A minibinder against a DUF7352 domain-containing protein

The binder covers a surface of strand and loop on a DUF7352 domain-containing protein from Gammaproteobacteria. On one side, a strand bearing charged side chains leads into a short, hydrophobic turn of helix. On the other, a second strand runs into a loop that presents proline and phenylalanine. All structures and outcomes here are computed predictions, and none has been tested by experiment.

Target: MKTIHKFRIEADRKPTTLRLKEGFRVVRCEYLIAEKGVYLWVEQSLKVVIPTVERQFMMAYSGDPVPDDFHYLDTALDPFGPEAYHVFEVPAQGSTAQVPVNAGIDLALPAKSRFVPLGTN

Starting binder, 90 residues: SLLRELRRMSDDEIEDLVDRHVDAALRANARGENDAFTNEELERFRQSVRSVFGGGPGYGMENASPRRRREFKRRMRERIAAFIEVLEAQ

The two are predicted to dock like this:
Amino acid sequence: MKTIHKFRIEADRKPTTLRLKEGFRVVRCEYLIAEKGVYLWVEQSLKVVIPTVERQFMMAYSGDPVPDDFHYLDTALDPFGPEAYHVFEVPAQGSTAQVPVNAGIDLALPAKSRFVPLGTN
Amino acid sequence: SLLRELRRMSDDEIEDLVDRHVDAALRANARGENDAFTNEELERFRQSVRSVFGGGPGYGMENASPRRRREFKRRMRERIAAFIEVLEAQ
Repeated sequence: MKTIHKFRIEADRKPTTLRLKEGFRVVRCEYLIAEKGVYLWVEQSLKVVIPTVERQFMMAYSGDPVPDDFHYLDTALDPFGPEAYHVFEVPAQGSTAQVPVNAGIDLALPAKSRFVPLGTN
Repeated sequence: SLLRELRRMSDDEIEDLVDRHVDAALRANARGENDAFTNEELERFRQSVRSVFGGGPGYGMENASPRRRREFKRRMRERIAAFIEVLEAQ
């Protein structure tokens, strides 16, 4: 079983850190008029056995320089101004040297574990 | 549903619909009857809709592909529906 949760992202050009289930998928980014803020919808597994990882997301205005290895996800249109917010996923830091015996099943990198509540509002 | 009706409307019809709702909300603000949006927010929303559907330069539309323009219009329709729902909840 899986679900989609929404998470607020700050428009301050600093990375937002989320704790997400491994194998998560970003579905959409939108400006919510009622909340007057930018939100990210993320598809996640409901299985307790699936571990969480820390992932970072950043907004950039049109024309802002962004490192080549950041992954574009979506653009949120601010309906109260001409601004478009382009949302990127920051690449996961570090590599873990996995023993070759971990064939395919353990594709998720171990994240530095921190309890960060998943947003549901 | 309102979103389904918005998908069938022409660009001009959408601008007219938004103009009517913004004008009504501005009048409600003048009477102290609406707290959802300030007058500045209402006018900015009107201008954003005109930029997207009226062919204005906002949101980088002048360089956008036809496919990206259609997607922006589709996403703005969703925002218009949400805007009207917030106003009607007042």

The binder's third helix lies against the target's P79 and F80, and its fourth reaches from the target's L77 to I33 and A34. Each mutant is made from, and compared with, the best design so far, called the parent.

Mutant 1. Y59V is expected to be a weaker binder and is discarded. In the parent, this loop tyrosine rests on the target's L77, D78, P82 and E83 and hydrogen bonds to the backbone of D78 and G81. The mutant has no reliable modelled placement, so its contacts are unknown, but valine probably lacks the reach to span this patch.

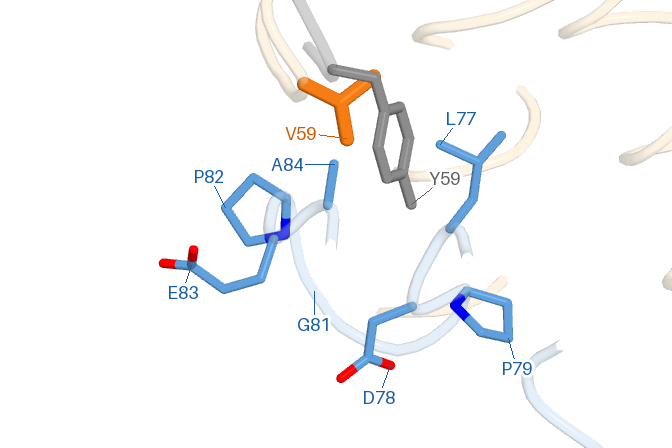
Y59V overlaid on the parent's pose near target L77, D78, P82 and E83, with the old side chain gray, the new one orange and target residues blue. In every panel, a dashed line is a polar contact in that particular model; the text follows the consensus of the predictions, so the two can differ.

Mutant 2. With E78Q, predicted affinity decreases, and the parent stays. The glutamate, on the fourth helix, forms a salt bridge with the target's R28 while lying near the like charge of E30. The mutant cannot be positioned with confidence. A neutral amide can form a salt bridge with neither neighbour, which may account for the loss.

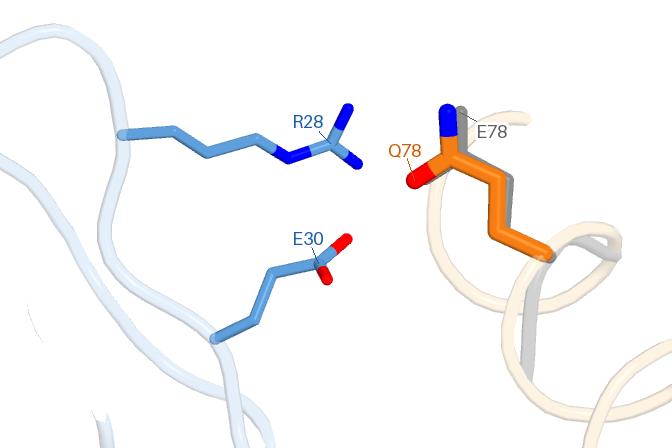
E78Q overlaid on the parent's pose, beside target R28 and E30.

Mutant 3. R75Q makes the modelled interaction much stronger and becomes the parent. The arginine, also on the fourth helix, pairs with the target's D74 and hydrogen bonds to the backbone of C29 and T75, but sits close to the positive R28. Glutamine instead bonds to the backbone of the target's T75 and L77 and lies against L77. Nearby, the binder's M76 gains contact with target L77 and P79, and the binder's R79 bonds to the backbone of target Y31. Relief of repulsion and a closer fit to the strand seem to outweigh the lost salt bridge.

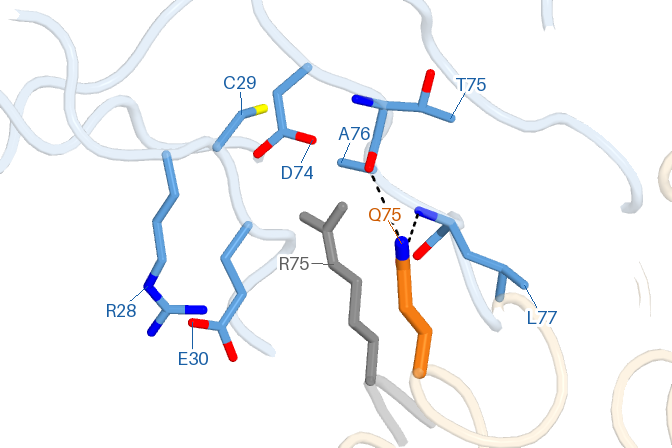
R75Q among target R28, C29, D74, T75 and L77.

Mutant 4. A82Q leaves predicted affinity about the same and is not kept. Alanine, further along the fourth helix, touches the target's I33, and glutamine adds a hydrogen bond to that residue's backbone. Meanwhile the binder's Y59 loses contacts with the target's D78, G81 and P82, so gain and loss may cancel.

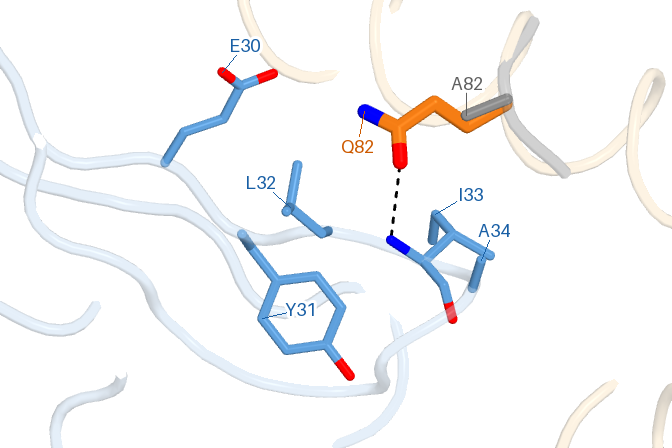
A82Q beside target Y31, L32, I33 and A34.

Mutant 5. S48I ranks far worse and is dropped. This serine on the third helix sits against the target's P79 and hydrogen bonds to its backbone. The model finds no convincing arrangement for the mutant. Isoleucine has no hydroxyl to offer, and its branched bulk may crowd the target's loop.

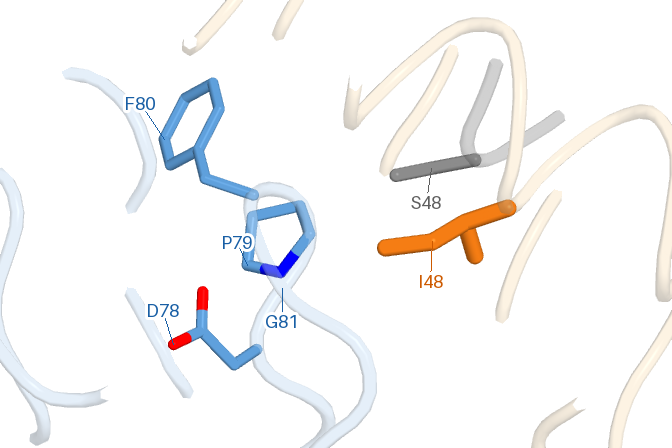
S48I beside target D78, P79, F80 and G81.

Mutant 6. Together, F45L, S48P and R79Q give a much poorer predicted binder, and none is retained. Leucine keeps the phenylalanine's contacts with the target's P79 and F80. Proline touches target P79 and G81 but lacks the serine's hydrogen bond, and may strain the third helix. On the fourth helix, the parent's R79 forms a salt bridge with target E30, bonds to the backbone of Y31 and L77, and lies across Y31, I33 and P79. Glutamine keeps only the contact with P79. The damage cannot be assigned to any one swap.

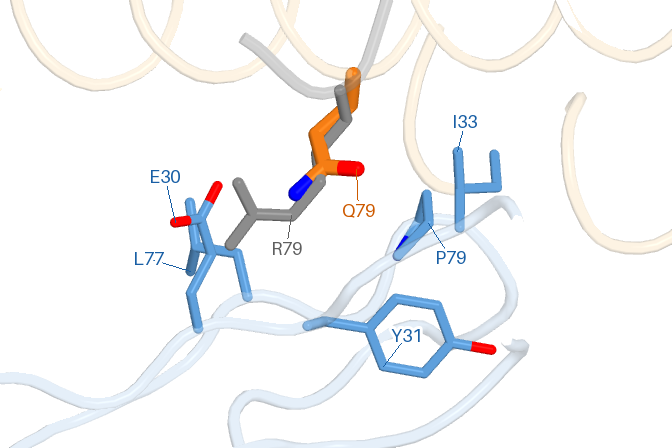
R79Q among target E30, Y31, I33, L77 and P79.

Mutant 7. Predicted affinity decreases sharply with R79D, so the parent is unchanged. Aspartate still touches the target's I33 and P79, but loses Y31, the salt bridge and the backbone bonds. The binder's Q75 also loses its hydrogen bonds to the target's strand. A carboxylate is probably ill suited to a largely hydrophobic spot next to the target's acidic E30.

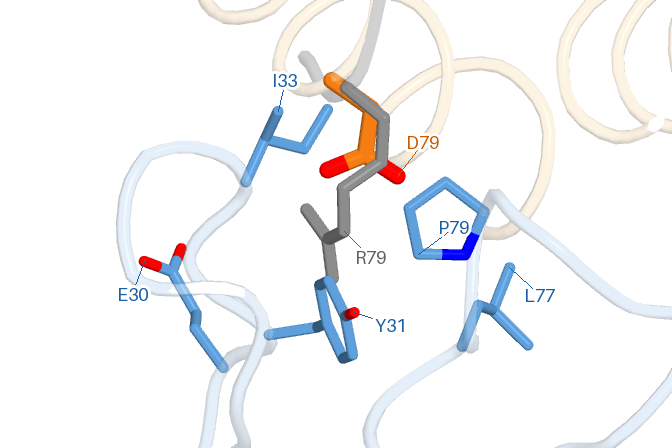
R79D among target E30, Y31, I33, L77 and P79.

Mutant 8. R79L is expected to be a stronger binder and takes over as parent. Leucine also gives up the arginine's salt bridge and hydrogen bonds, yet it preserves the packing against the target's Y31, I33 and P79. Elsewhere, the binder's Y59 trades contacts with target G81 and P82 for one with A84. The arginine's useful part seems to be its hydrocarbon stem, which leucine replaces without the cost of burying a charge.

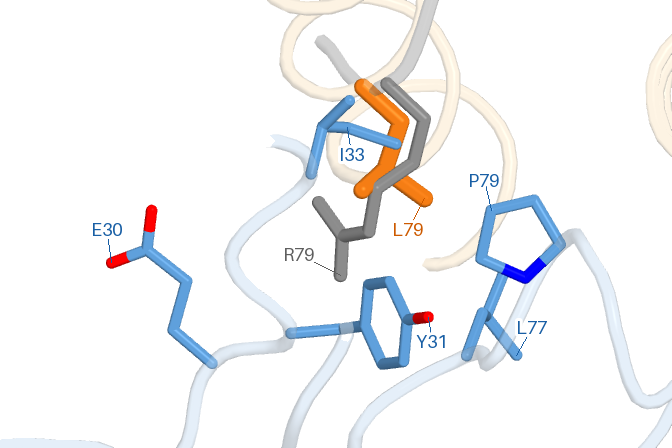
R79L among target E30, Y31, I33, L77 and P79.

Mutant 9. The modelled interaction gets much weaker with E41P, F45M and F72Y, and the mutant is set aside. In the parent, E41 pairs with the target's K36 and touches F80, F45 rests on target P79 and F80, and F72 lies on target T75 and L77. The mutant's position is too uncertain for new contacts to be read. Proline removes a charge and could distort the third helix, but the swaps' effects are not separated.

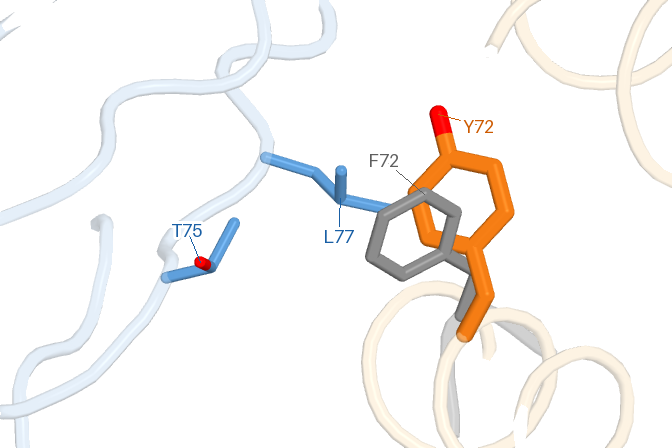
F72Y overlaid on the parent's pose, beside target T75 and L77.

Mutant 10. F72Y, E78R and A82Q together increase predicted affinity, and all are carried forward. On the fourth helix, tyrosine keeps the phenylalanine's contacts with the target's T75 and L77. Arginine changes salt-bridge partner from the target's R28 to E30, though it now has R28 as a like-charged neighbour. Glutamine hydrogen bonds to the backbone of target Y31 and I33 and touches L32 and I33. The binder's Y59 also regains its backbone bond to target P82. A82Q alone made no difference in an earlier parent, and the credit here belongs to the set.

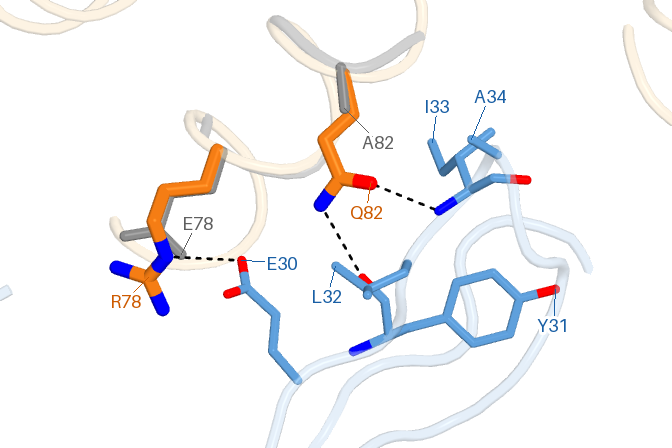
A82Q and E78R near target E30, Y31, L32 and I33, with the previous binder overlaid on the new pose.

Mutant 11. R68T ranks about level with the parent, which stays. Neither arginine nor threonine at this fourth-helix position makes lasting contact with the target, consistent with the lack of effect.

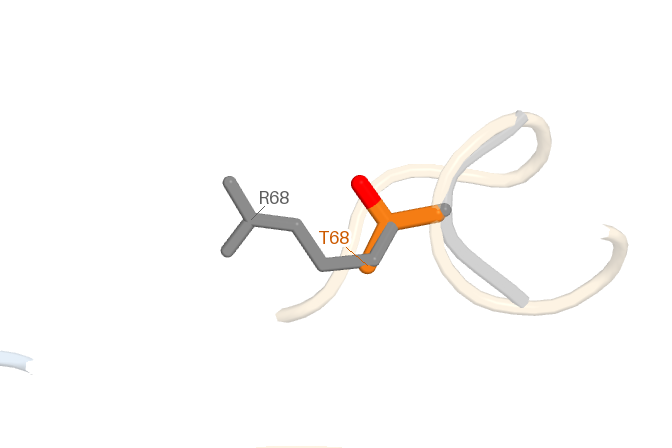
R68T, with no target residue near enough to be drawn.

Mutant 12. L79N is a poorer predicted binder and is not adopted. Where leucine spans the target's Y31, I33 and P79, asparagine reaches only P79. The binder's Y59 gains a hydrogen bond to target G81, while its E71 comes near the like charge of target D74. As with aspartate, a short polar side chain appears to leave the hydrophobic patch poorly covered.

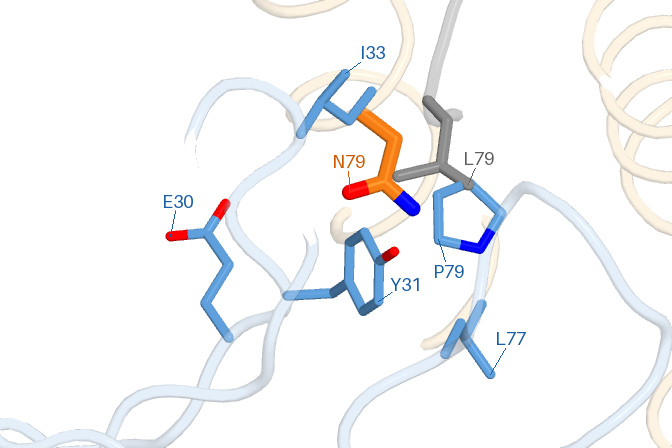
L79N among target E30, Y31, I33, L77 and P79.

Mutant 13. With D16A, the modelled interaction is essentially unchanged, and the parent stands. The position is on the second helix, and neither residue engages the target. The binder's S48 picks up a hydrogen bond to the backbone of target G81, with no evident benefit.

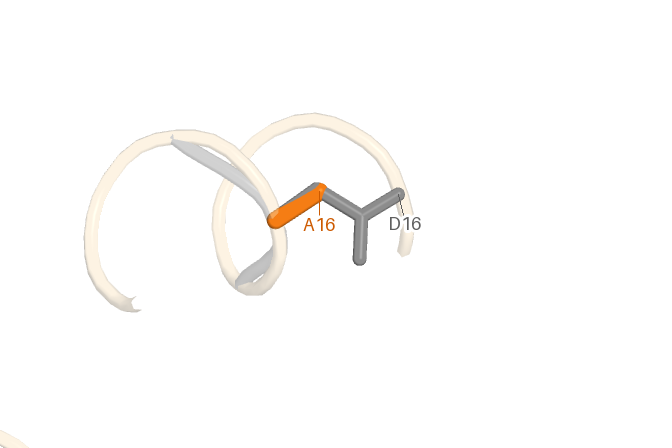
D16A, with the previous binder overlaid on the new pose and no target residue near enough to be drawn.

Mutant 14. Y59V, R78M and Q82L rank far worse as a group and are discarded. Valine touches the target's L77 and P82 but loses the tyrosine's hydrogen bonds and its reach to E83 and A84. Methionine makes no stable contact in place of the salt bridge with target E30. Leucine keeps contact with target I33 but cannot make the glutamine's bonds to the backbone. Y59V was unfavorable alone in the starting design and probably contributes, though every swap here removes a polar interaction.

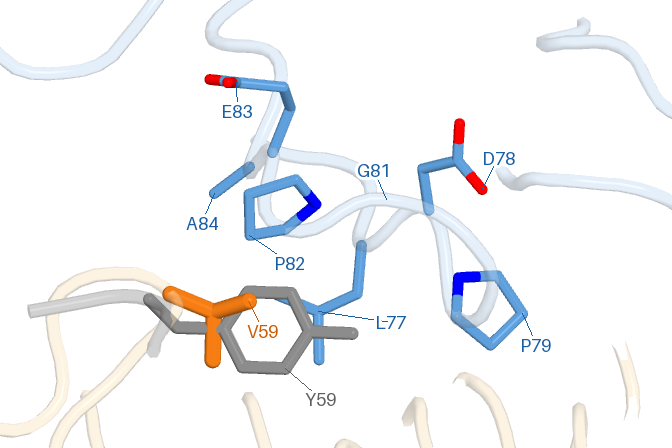
Y59V near target L77, D78, P82, E83 and A84.

Mutant 15. Combining E41W, R44M and Y59N greatly decreases predicted affinity, and the parent remains. The swaps remove E41's salt bridge with the target's K36, R44's side-chain means of bonding to the backbone of target F80, and the broad ring of Y59. No trustworthy pose emerges. Lost polar anchors and reduced loop packing are both plausible causes.

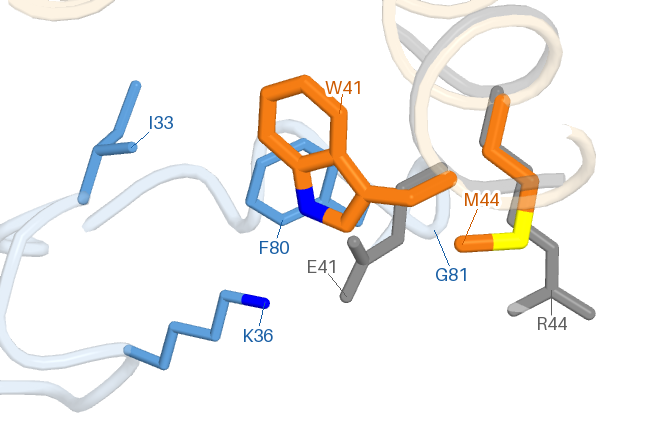
E41W and R44M overlaid on the parent's pose, near target I33, K36, F80 and G81.

Mutant 16. E41I, S48V and Q75V weaken the modelled interaction and are not kept. The new side chains still touch the target's F80, P79 and L77, respectively. Gone are the salt bridge to target K36 and the hydrogen bonds to the backbone of P79, T75 and L77, and the binder's L79 slips off target I33. Taken together, the swaps suggest that hydrophobic contact does not replace these polar links.

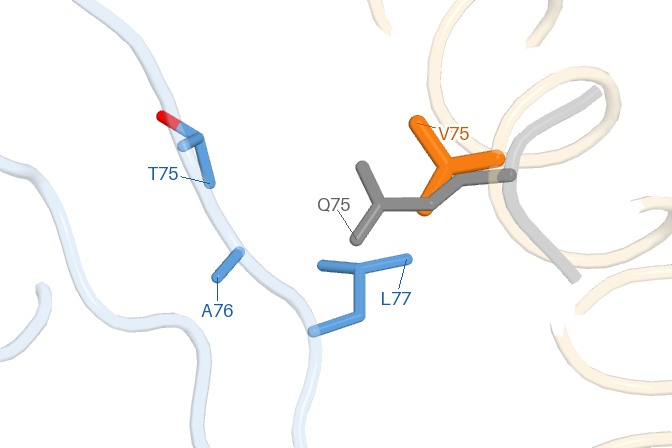
Q75V beside target T75, A76 and L77.

Mutant 17. F37L is about as good a predicted binder as the parent, which is retained. The loop phenylalanine touches the target's I33 and F80, whereas leucine touches only F80. The binder's V86 gains contact with I33, perhaps making up the difference.

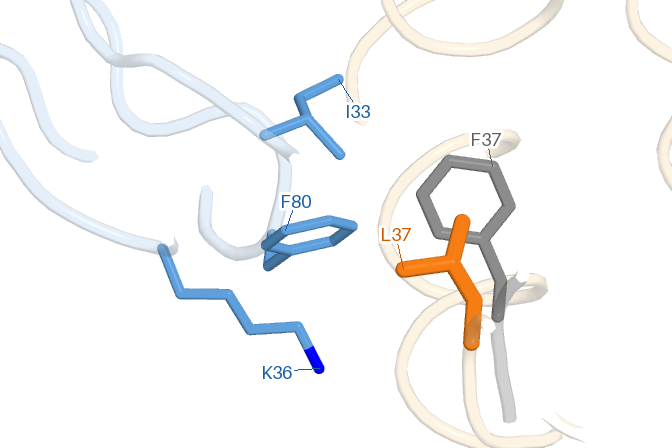
F37L near target I33, K36 and F80.

The best design overall is mutant 10, which carries F72Y, R75Q, E78R, R79L and A82Q, all on the fourth helix. It is expected to be a much stronger binder than the starting design, and its interface is modelled with confidence.

Final binder: SLLRELRRMSDDEIEDLVDRHVDAALRANARGENDAFTNEELERFRQSVRSVFGGGPGYGMENASPRRRREYKRQMRRLIAQFIEVLEAQ

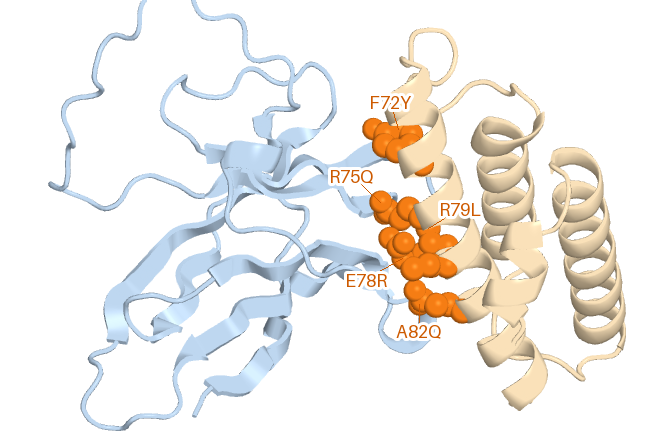
The final complex, with the target pale blue, the binder pale orange and side chains that differ from the start as orange spheres.

The predictions favor a binder that covers this target's hydrophobic patches and hydrogen bonds to the exposed backbone beside them. The clearest preferences are for a neutral glutamine at binder position 75, against the target's T75 and L77, and a leucine at binder position 79, across the target's Y31, I33 and P79. At the target's loop, they favor tyrosine at binder position 59 and a small hydroxyl side chain at 48.

With less certainty, since the evidence comes mostly from combined swaps, they favor the binder's E41 opposite target K36, its R44 and F45 against target F80, an aromatic ring at 72, and a glutamine at 82 that reaches the target's backbone. Binder position 78 seems to suit a charge that can pair with target R28 or E30. The binder's positions 16, 37 and 68 tolerate the swaps tried.

The predictions disfavor arginine at binder position 75, short polar or acidic residues at 79, a small residue at 59 and branched bulk at 48. Sets of swaps that put proline in the third helix, or trade polar anchors for hydrophobic side chains, also fare poorly.